The target was a PPC domain-containing protein from Oscillospiraceae, and the sequence used may represent just one of its domains.

Target sequence: MYYRRNGDIISVRLSIGEDIVTSLLELGEKENIGFAQVNGIGAVSRATVGFYNLEKGEYMPKTFDEPMEIVSLLGNMTRKDGKPYLHLHASFSGEDCNVVGGHLTEAIIGVTAEIFVNIIDGEMNRRVHPVTGINIFEI

Starting minibinder, 63 residues: QFFKFDKEAQELLDKMVEAMRKGDAVATYIKYAKYLTKKLAETGDSVYSNLQVSLFINLQKIQ

The predicted pose of the binder on its target:
């Protein structure tokens, strides 16, 4: 992972075989990021996305083991109990021109990824929603 | 658990999850996820990707 900071923006380049989720968590730890917006594009060789089934109270992942374009990567960096909390959604396009997407749990770079981490002043804490148990912004 | 693992892979996951619960969960996740990503690149075995996904899902449950 290569990155540099210009003012409040960190530009990130990921190389073949690196994982977006792990790399951005590592960046959040190394740079002590308490609040940031994330966006990016690139290409993967493998990705896992899913959705939260609220009725079952469980996350339902699906893995795509094929070359895909990263059509969108969106999310944020926050804190939970003083530790990095990463929340990412992404969409991907394969050879068939279909788009798949959801909550991102893994994205293995197949060519490159170009990611901006836009640091927001201060910090954002997470709290557990009393009904759903989901980690939400503490506003 | 979404993925079904053989005995060795399940024992590895259980040890990694226990280590996250007993220590700094985020730092422990990063350490193991980097190892699993390296093993995926070296072997091409999808078990390492499935282990990494399961580990991150468990991190989010701990957090």
């Amino acid at each position: 992972m290569y990155y540099r900071r210009n003012g409040d923006i960190i530009s990130v380049r990921l190389s073949i075989g690196e994982d977006i989720v792990t790399s951005l968590l590592e960046l959040g730890e190394k740079e002590n990021i308490g609040f940031a917006q994330v966006n990016g594009i690139g290409a993967v060789s493998r990705a896992t996305v899913g959705f939260y089934n609220l009725e079952k109270g469980e996350y339902m992942p699906k893995t795509f083991d094929e070359p895909m374009e990263i059509v969108s990567l969106l999310g944020n960096m926050t804190r939970k109990d003083g530790k990095p909390y990463l929340h990412l959604h992404a969409s991907f396009s394969g050879e068939d021109c279909n788009v798949v997407g959801g909550h991102l749990t893994e994205a293995i770079i197949g060519v490159t990824a170009e990611i901006f981490v836009n640091i927001i002043d201060g910090e954002m804490n997470r709290r557990v929603h009393p009904v759903t148990g989901i980690n939400i912004f503490e506003i | 658990q979404f993925f079904k693992f053989d005995k060795e892979a399940q024992e590895l996951l259980d040890k990694m999850v226990e280590a996250m619960r007993k220590g700094d969960a985020v730092a422990t996740y990063i350490k193991y996820a980097k190892y699993l990503t390296k093993k995926l690149a070296e072997t091409g075995d999808s078990v390492y990707s499935n282990l990494q996904v399961s580990l991150f899902i468990n991190l989010q449950k701990i957090q």

The site combined a target helix bearing V21, T22, L25 and E26 with strands carrying R46, T48, Y59, P61, K80 to L86 and H103 to I108. The binder's second helix lay mainly against the target helix, its third helix mainly against the strands, and its terminal Q63 beside target K80, P84 and Y85. All structures and outcomes described here were predicted computationally, and binding was never measured. Each mutant was made from, and compared with, the best design up to that point, termed the parent.

## Mutant 1

D24R+V53Y+L59M had far lower predicted affinity than the starting design. In that parent, D24 formed a salt bridge with target K83, and V53 rested against target T48 and E106. The mutant could not be placed reliably, so charge repulsion and crowding by the tyrosine were only possible explanations.

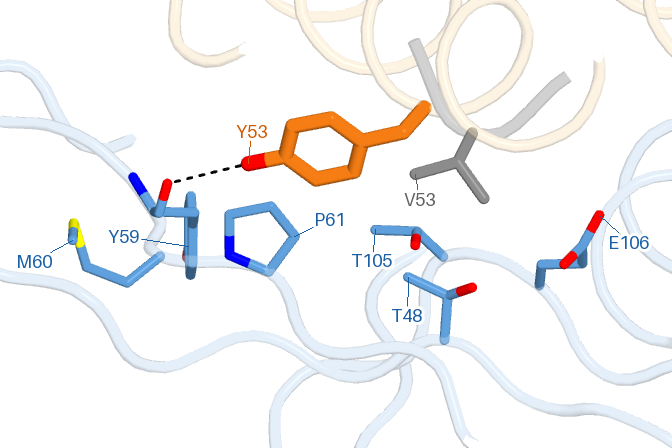
V53Y near target T48, T105 and E106, with the old side chain in gray, the new one in orange and target residues in blue. Throughout, dashed lines are the polar contacts of just the one model drawn; some don't hold up in repeat predictions, and the text doesn't count them.

## Mutant 2

The calculation strongly disfavored A33L+S46Y+F56V. The parent's A33 sat against target T22, while its F56 ring covered target V21, L25 and T105. Enlarging the first and shrinking the second may have spoiled the fit along the target helix, although no dependable binding geometry emerged to show this.

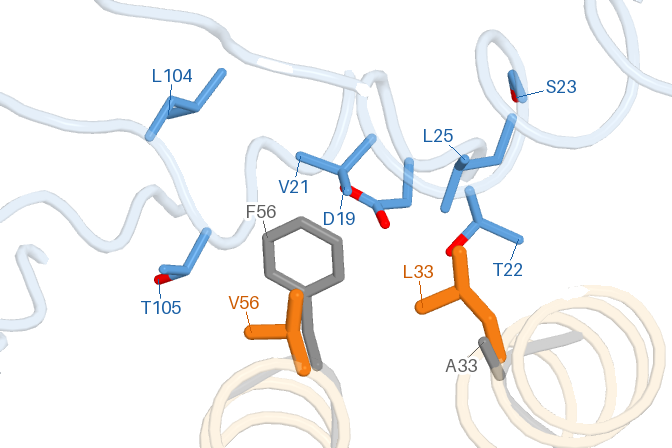
F56V and A33L laid onto the parent's pose, with target V21, T22, L25 and T105.

## Mutant 3

With F2I+A33T+Q63T, the modelled interaction became much weaker. Binder I2 still met target P61, and T33 gained a hydrogen bond to target T22, but binder Y29 lost its hold on that threonine. T63 kept the backbone hydrogen bond to target K80 while giving up P84 and Y85, plausibly because it was too short.

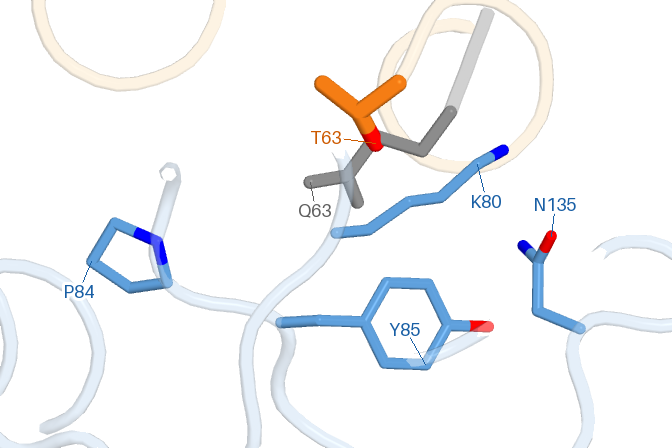
Q63T beside target K80, P84 and Y85.

## Mutant 4

Predicted affinity was far lower for K34N+Q52Y+F56V. The changes replaced the lysine paired with target E26, the glutamine hydrogen-bonded to target D19 and the ring lying on target V21 and L25. The resulting complex was too uncertain to reveal which loss mattered.

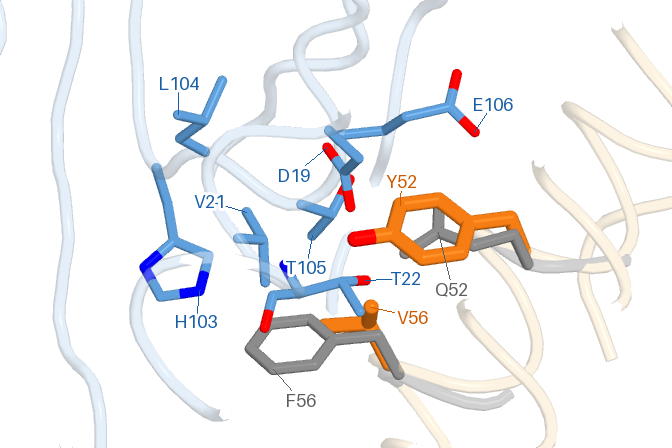
Q52Y and F56V superimposed on the parent's pose, with target D19, V21 and E106.

## Mutant 5

S49L+V53S weakened the modelled interaction. Binder L49 touched target R46, E106 and I108 but could not make serine's hydrogen bonds to the first two. Binder S53 added hydrogen bonds to target T48, T105 and E106. Such bonds must compete with water, and the new contacts apparently did not compensate for those lost.

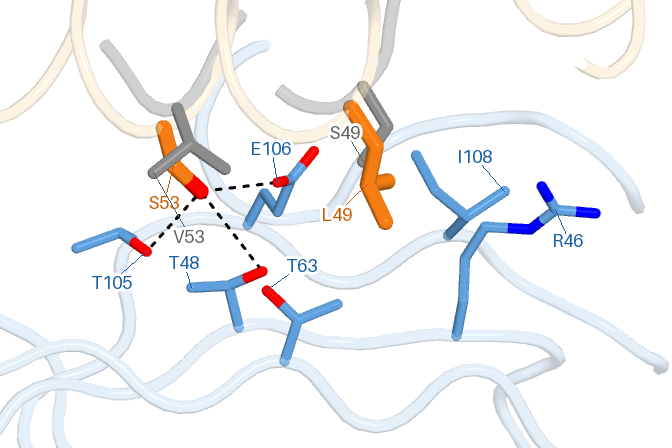
S49L and V53S with target R46, T48, E106 and I108.

## Mutant 6

K34R+F56L was strongly disfavored by the calculation. Binder R34 preserved the salt bridge to target E26, whereas L56 retained target V21 and T105 but no longer reached L25. This suggested that leucine was too small for the patch, though neither change was tested alone.

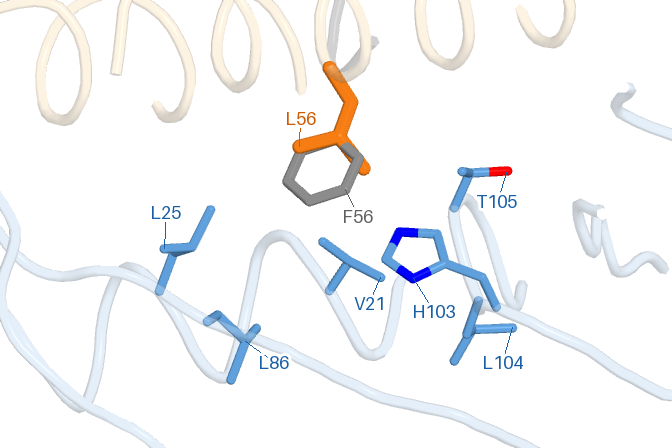
F56L among target V21, L25 and T105.

## Mutant 7

F3L+L40I+Q63Y gave much lower predicted affinity. Binder L3 picked up target P61, but I40 lost target I108, perhaps because its branched shape reached less far. Y63 stayed with target P84 and Y85 yet lacked the backbone hydrogen bond to K80. The salt bridge from binder D24 to target K83 also disappeared.

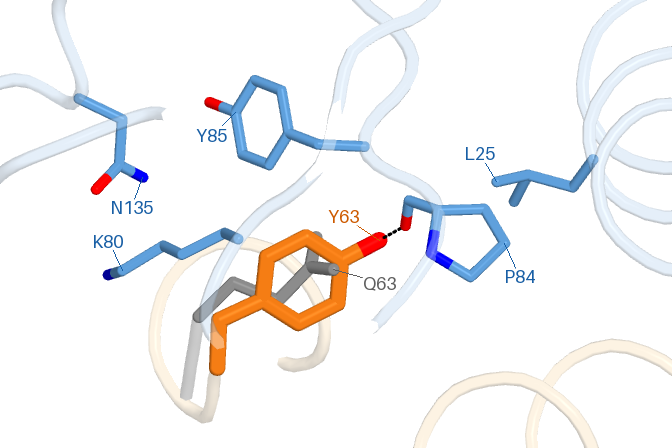
Q63Y with target K80, P84, Y85 and N135.

## Mutant 8

The modelled interaction was far weaker for Q52L+F56L, and no trustworthy arrangement of the chains was found. Leucine could not reproduce the hydrogen bond from binder Q52 to target D19, and it offered less surface than F56, which had covered target V21, L25 and T105.

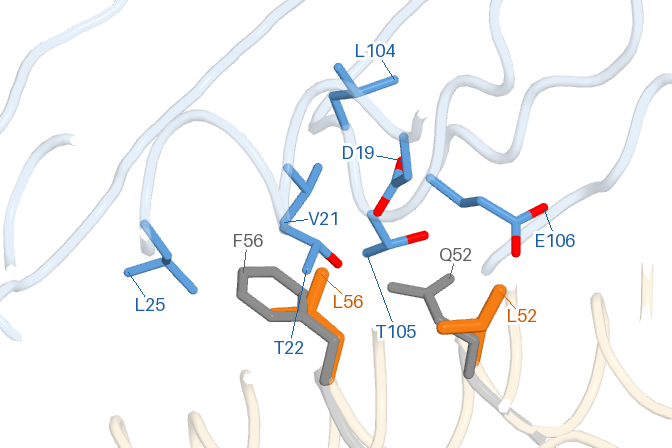
F56L and Q52L laid onto the parent's pose, with target D19, V21, L25 and E106.

## Mutant 9

V26I+T37N lowered predicted affinity. Binder I26 lay against target P84 as valine had, and N37 hydrogen-bonded to the backbone of target G17, which threonine had only grazed. These contacts did not explain the decline.

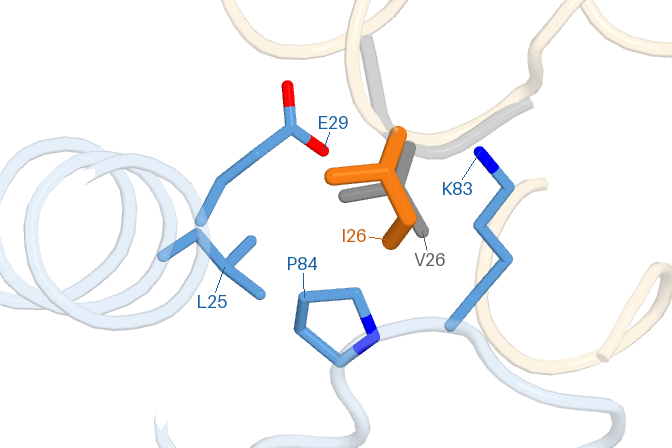
V26I beside target L25, E29, K83 and P84.

## Mutant 10

V53K+Q63M was heavily disfavored by the calculation, and the binder's position became uncertain. Lysine put a long, charged chain where valine had fitted against target T48 and E106. Methionine lacked the amide with which binder Q63 had hydrogen-bonded to the backbone of target P84. Either could have contributed.

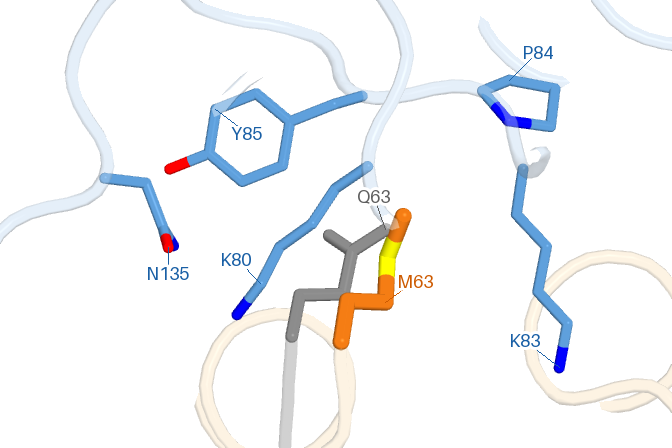
Q63M near target K80, P84 and Y85.

## Mutant 11

For D24N+Q63R, predicted affinity was much lower. Neutralizing binder D24 removed a negative charge near target E29 but sacrificed the salt bridge with target K83. Binder R63 kept only the backbone hydrogen bond to target K80, and its positive charge may have been ill suited to the neighboring target lysines.

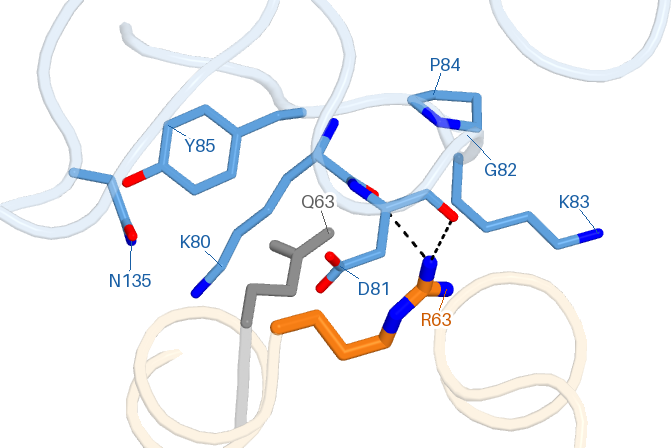
Q63R with target K80, K83, P84 and Y85.

## Mutant 12

Y29L+Q63Y made the modelled interaction far weaker. Lacking the tyrosine ring and hydroxyl, binder L29 lost the hydrogen bond to target T22 and only brushed T22 and L25. Binder Y63 formed no lasting contact, unlike in mutant 7, so two parts of the interface loosened together.

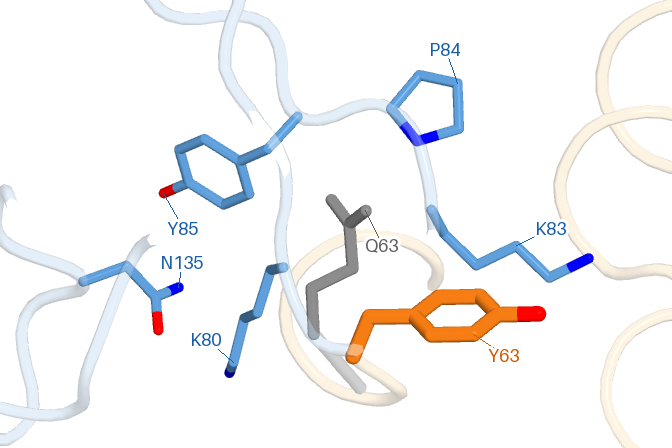
Q63Y shown with target K80, K83, P84 and Y85.

## Mutant 13

The calculation disfavored Q52M+Q63N, leaving the starting design as the parent. Binder M52 touched target D19 without a hydrogen bond. N63, one methylene shorter than glutamine, lost target P84 and Y85 and scarcely reached K80, suggesting that an amide alone was insufficient. Binder Y29 also disengaged from target T22.

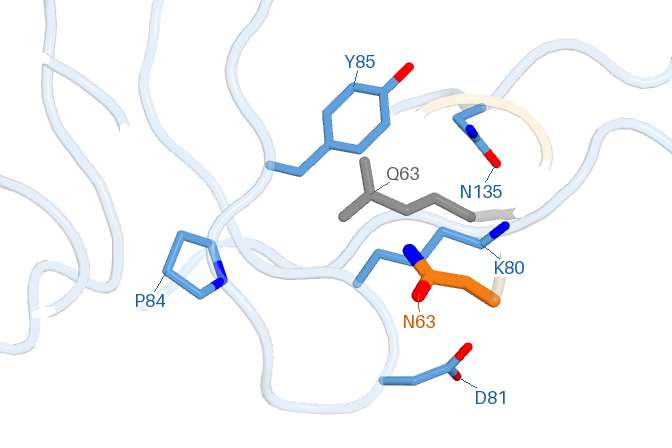
Q63N with target K80, P84 and Y85.

## Mutant 14

F2Y+Q52L had higher predicted affinity and became the parent. Binder Y2 retained target P61 and added contact with target Y59, including a hydrogen bond to its backbone. L52 gave up the hydrogen bond to target D19 but lay against both D19 and E106, presumably along their aliphatic portions. Neither change could be credited alone, but the tolerance of Q52L here pointed to F56L as the likelier liability in mutant 8.

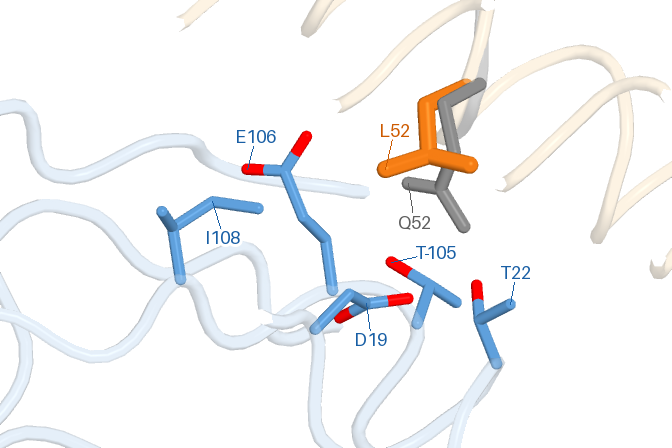
Q52L beside target D19, T22 and E106.

## Mutant 15

Adding A33G+S46E+I57L strengthened the modelled interaction, and all three changes were carried forward. Binder L57 kept target Y59 and also reached T105. G33 largely withdrew from target T22, while binder Y29 regained the close contact there that it had lost in mutant 14. Improved packing may have accounted for the gain. The contacts showed no benefit from E46, which sat near the like-charged target D65.

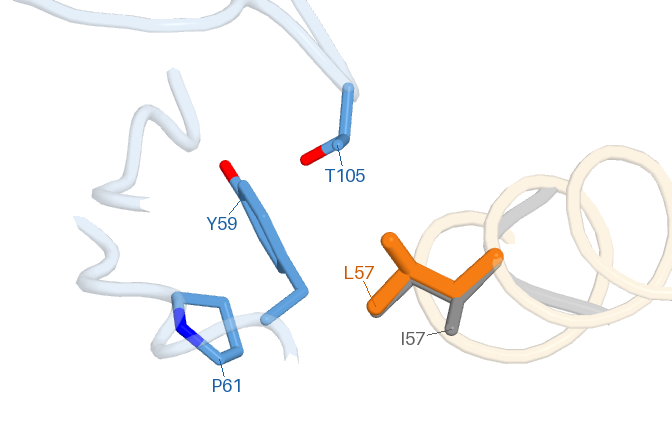
I57L with target Y59, P61 and T105.

## Mutant 16

Relative to the new parent, S49E+V53L+F56R had far lower predicted affinity. Binder E49 formed a salt bridge with target R46 but approached the acidic D65, and L53 kept valine's partners. R56 lost target L25 and placed a charge beside the nonpolar V21, probably at a desolvation cost. Binder L40, L52 and L57 also lost contact with target I108, E106 and Y59, respectively.

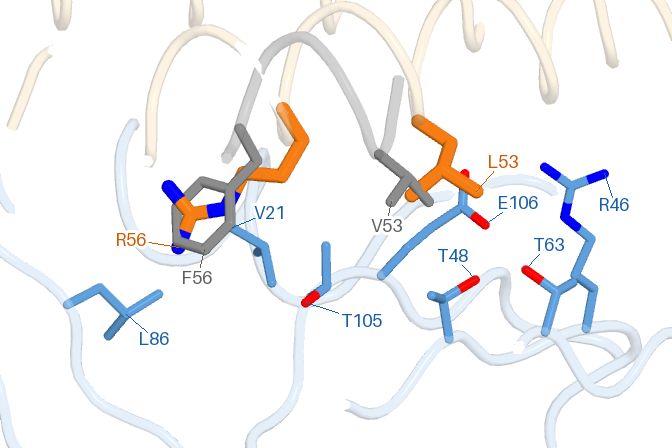
F56R and V53L among target V21, T48, T105 and E106.

## Mutant 17

K34L+L59V was strongly disfavored by the calculation, which yielded no credible docked structure. The parent's K34 paired with target E26 despite the nearby positive charge of target K30, whereas its L59 hardly met target L25. Loss of the salt bridge was therefore the more plausible cause, although valine is also a poorer helix former.

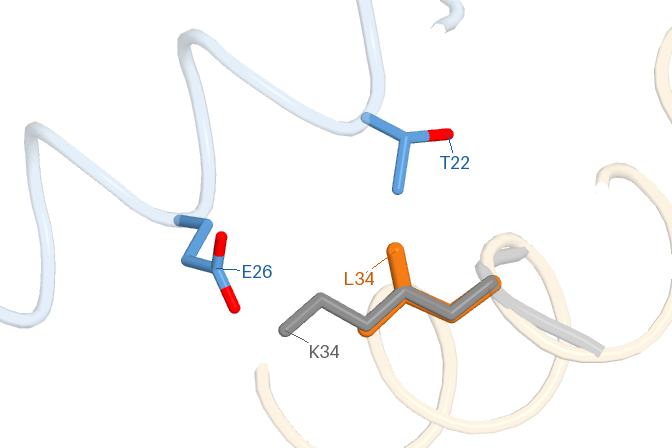
K34L superimposed on the parent's pose, with target T22 and E26.

## Mutant 18

The modelled interaction became much weaker with Y29L+E46D. Binder D46 avoided the close approach to target D65, but L29 lost target T22 and only skimmed L25, and binder L57 parted from target Y59. Together with mutant 12, this suggested that leucine could not replace tyrosine's reach and hydrogen bond.

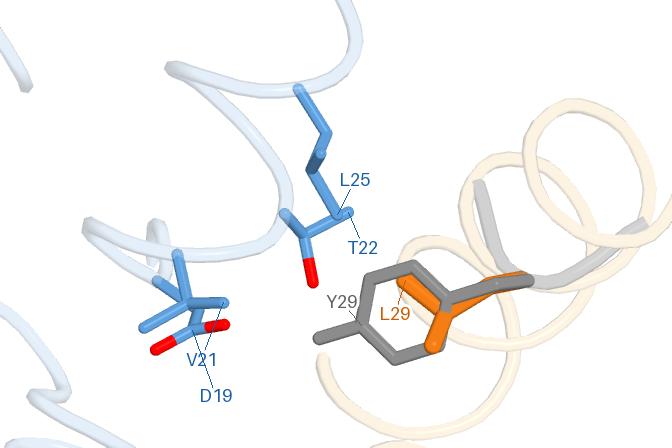
Y29L near target V21, T22 and L25.

## The final design and the target's preferences

The best design was mutant 15, carrying F2Y+A33G+S46E+Q52L+I57L. Its predicted affinity was far higher than that of the starting design, and its interface was modelled with confidence.

Final sequence: QYFKFDKEAQELLDKMVEAMRKGDAVATYIKYGKYLTKKLAETGDEVYSNLLVSLFLNLQKIQ

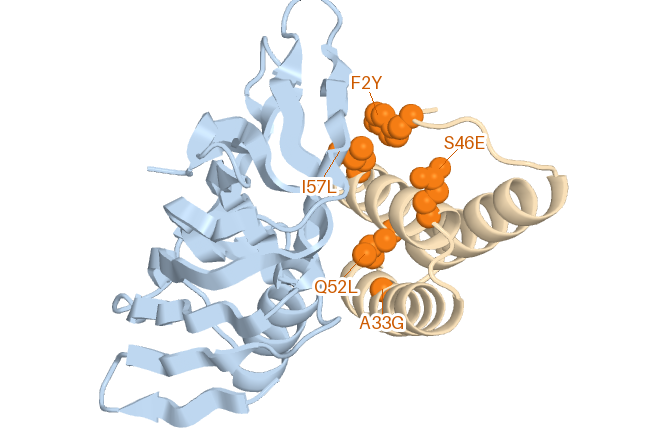
The final complex, with the target in pale blue, the binder in pale orange and side chains that differ from the start as orange spheres.

Because changes were always combined, preferences at single positions remained inferences. Along the target helix, the predictions favored a binder with phenylalanine at 56 covering target V21, L25 and the adjacent T105, tyrosine at 29 hydrogen-bonding to target T22, and lysine at 34 pairing with target E26. At the edge of the site, they favored binder D24 opposite target K83 and a glutamine at 63, long enough to engage target K80, P84 and Y85.

Across the strands, the favored binder had a small hydrogen-bonding serine at 49, a compact valine at 53, leucines at 40, 52 and 57, and a tyrosine at 2 against target P61, although that tyrosine's hydrogen bond to target Y59 was absent from the final model. Binder position 33 appeared to suit alanine or glycine. The predictions argued against smaller or charged residues at binder position 56, leucine at 29, added bulk at 33 or 53, removal of either salt bridge and replacement of Q63. New hydrogen bonds elsewhere did not rescue mutants that made those changes.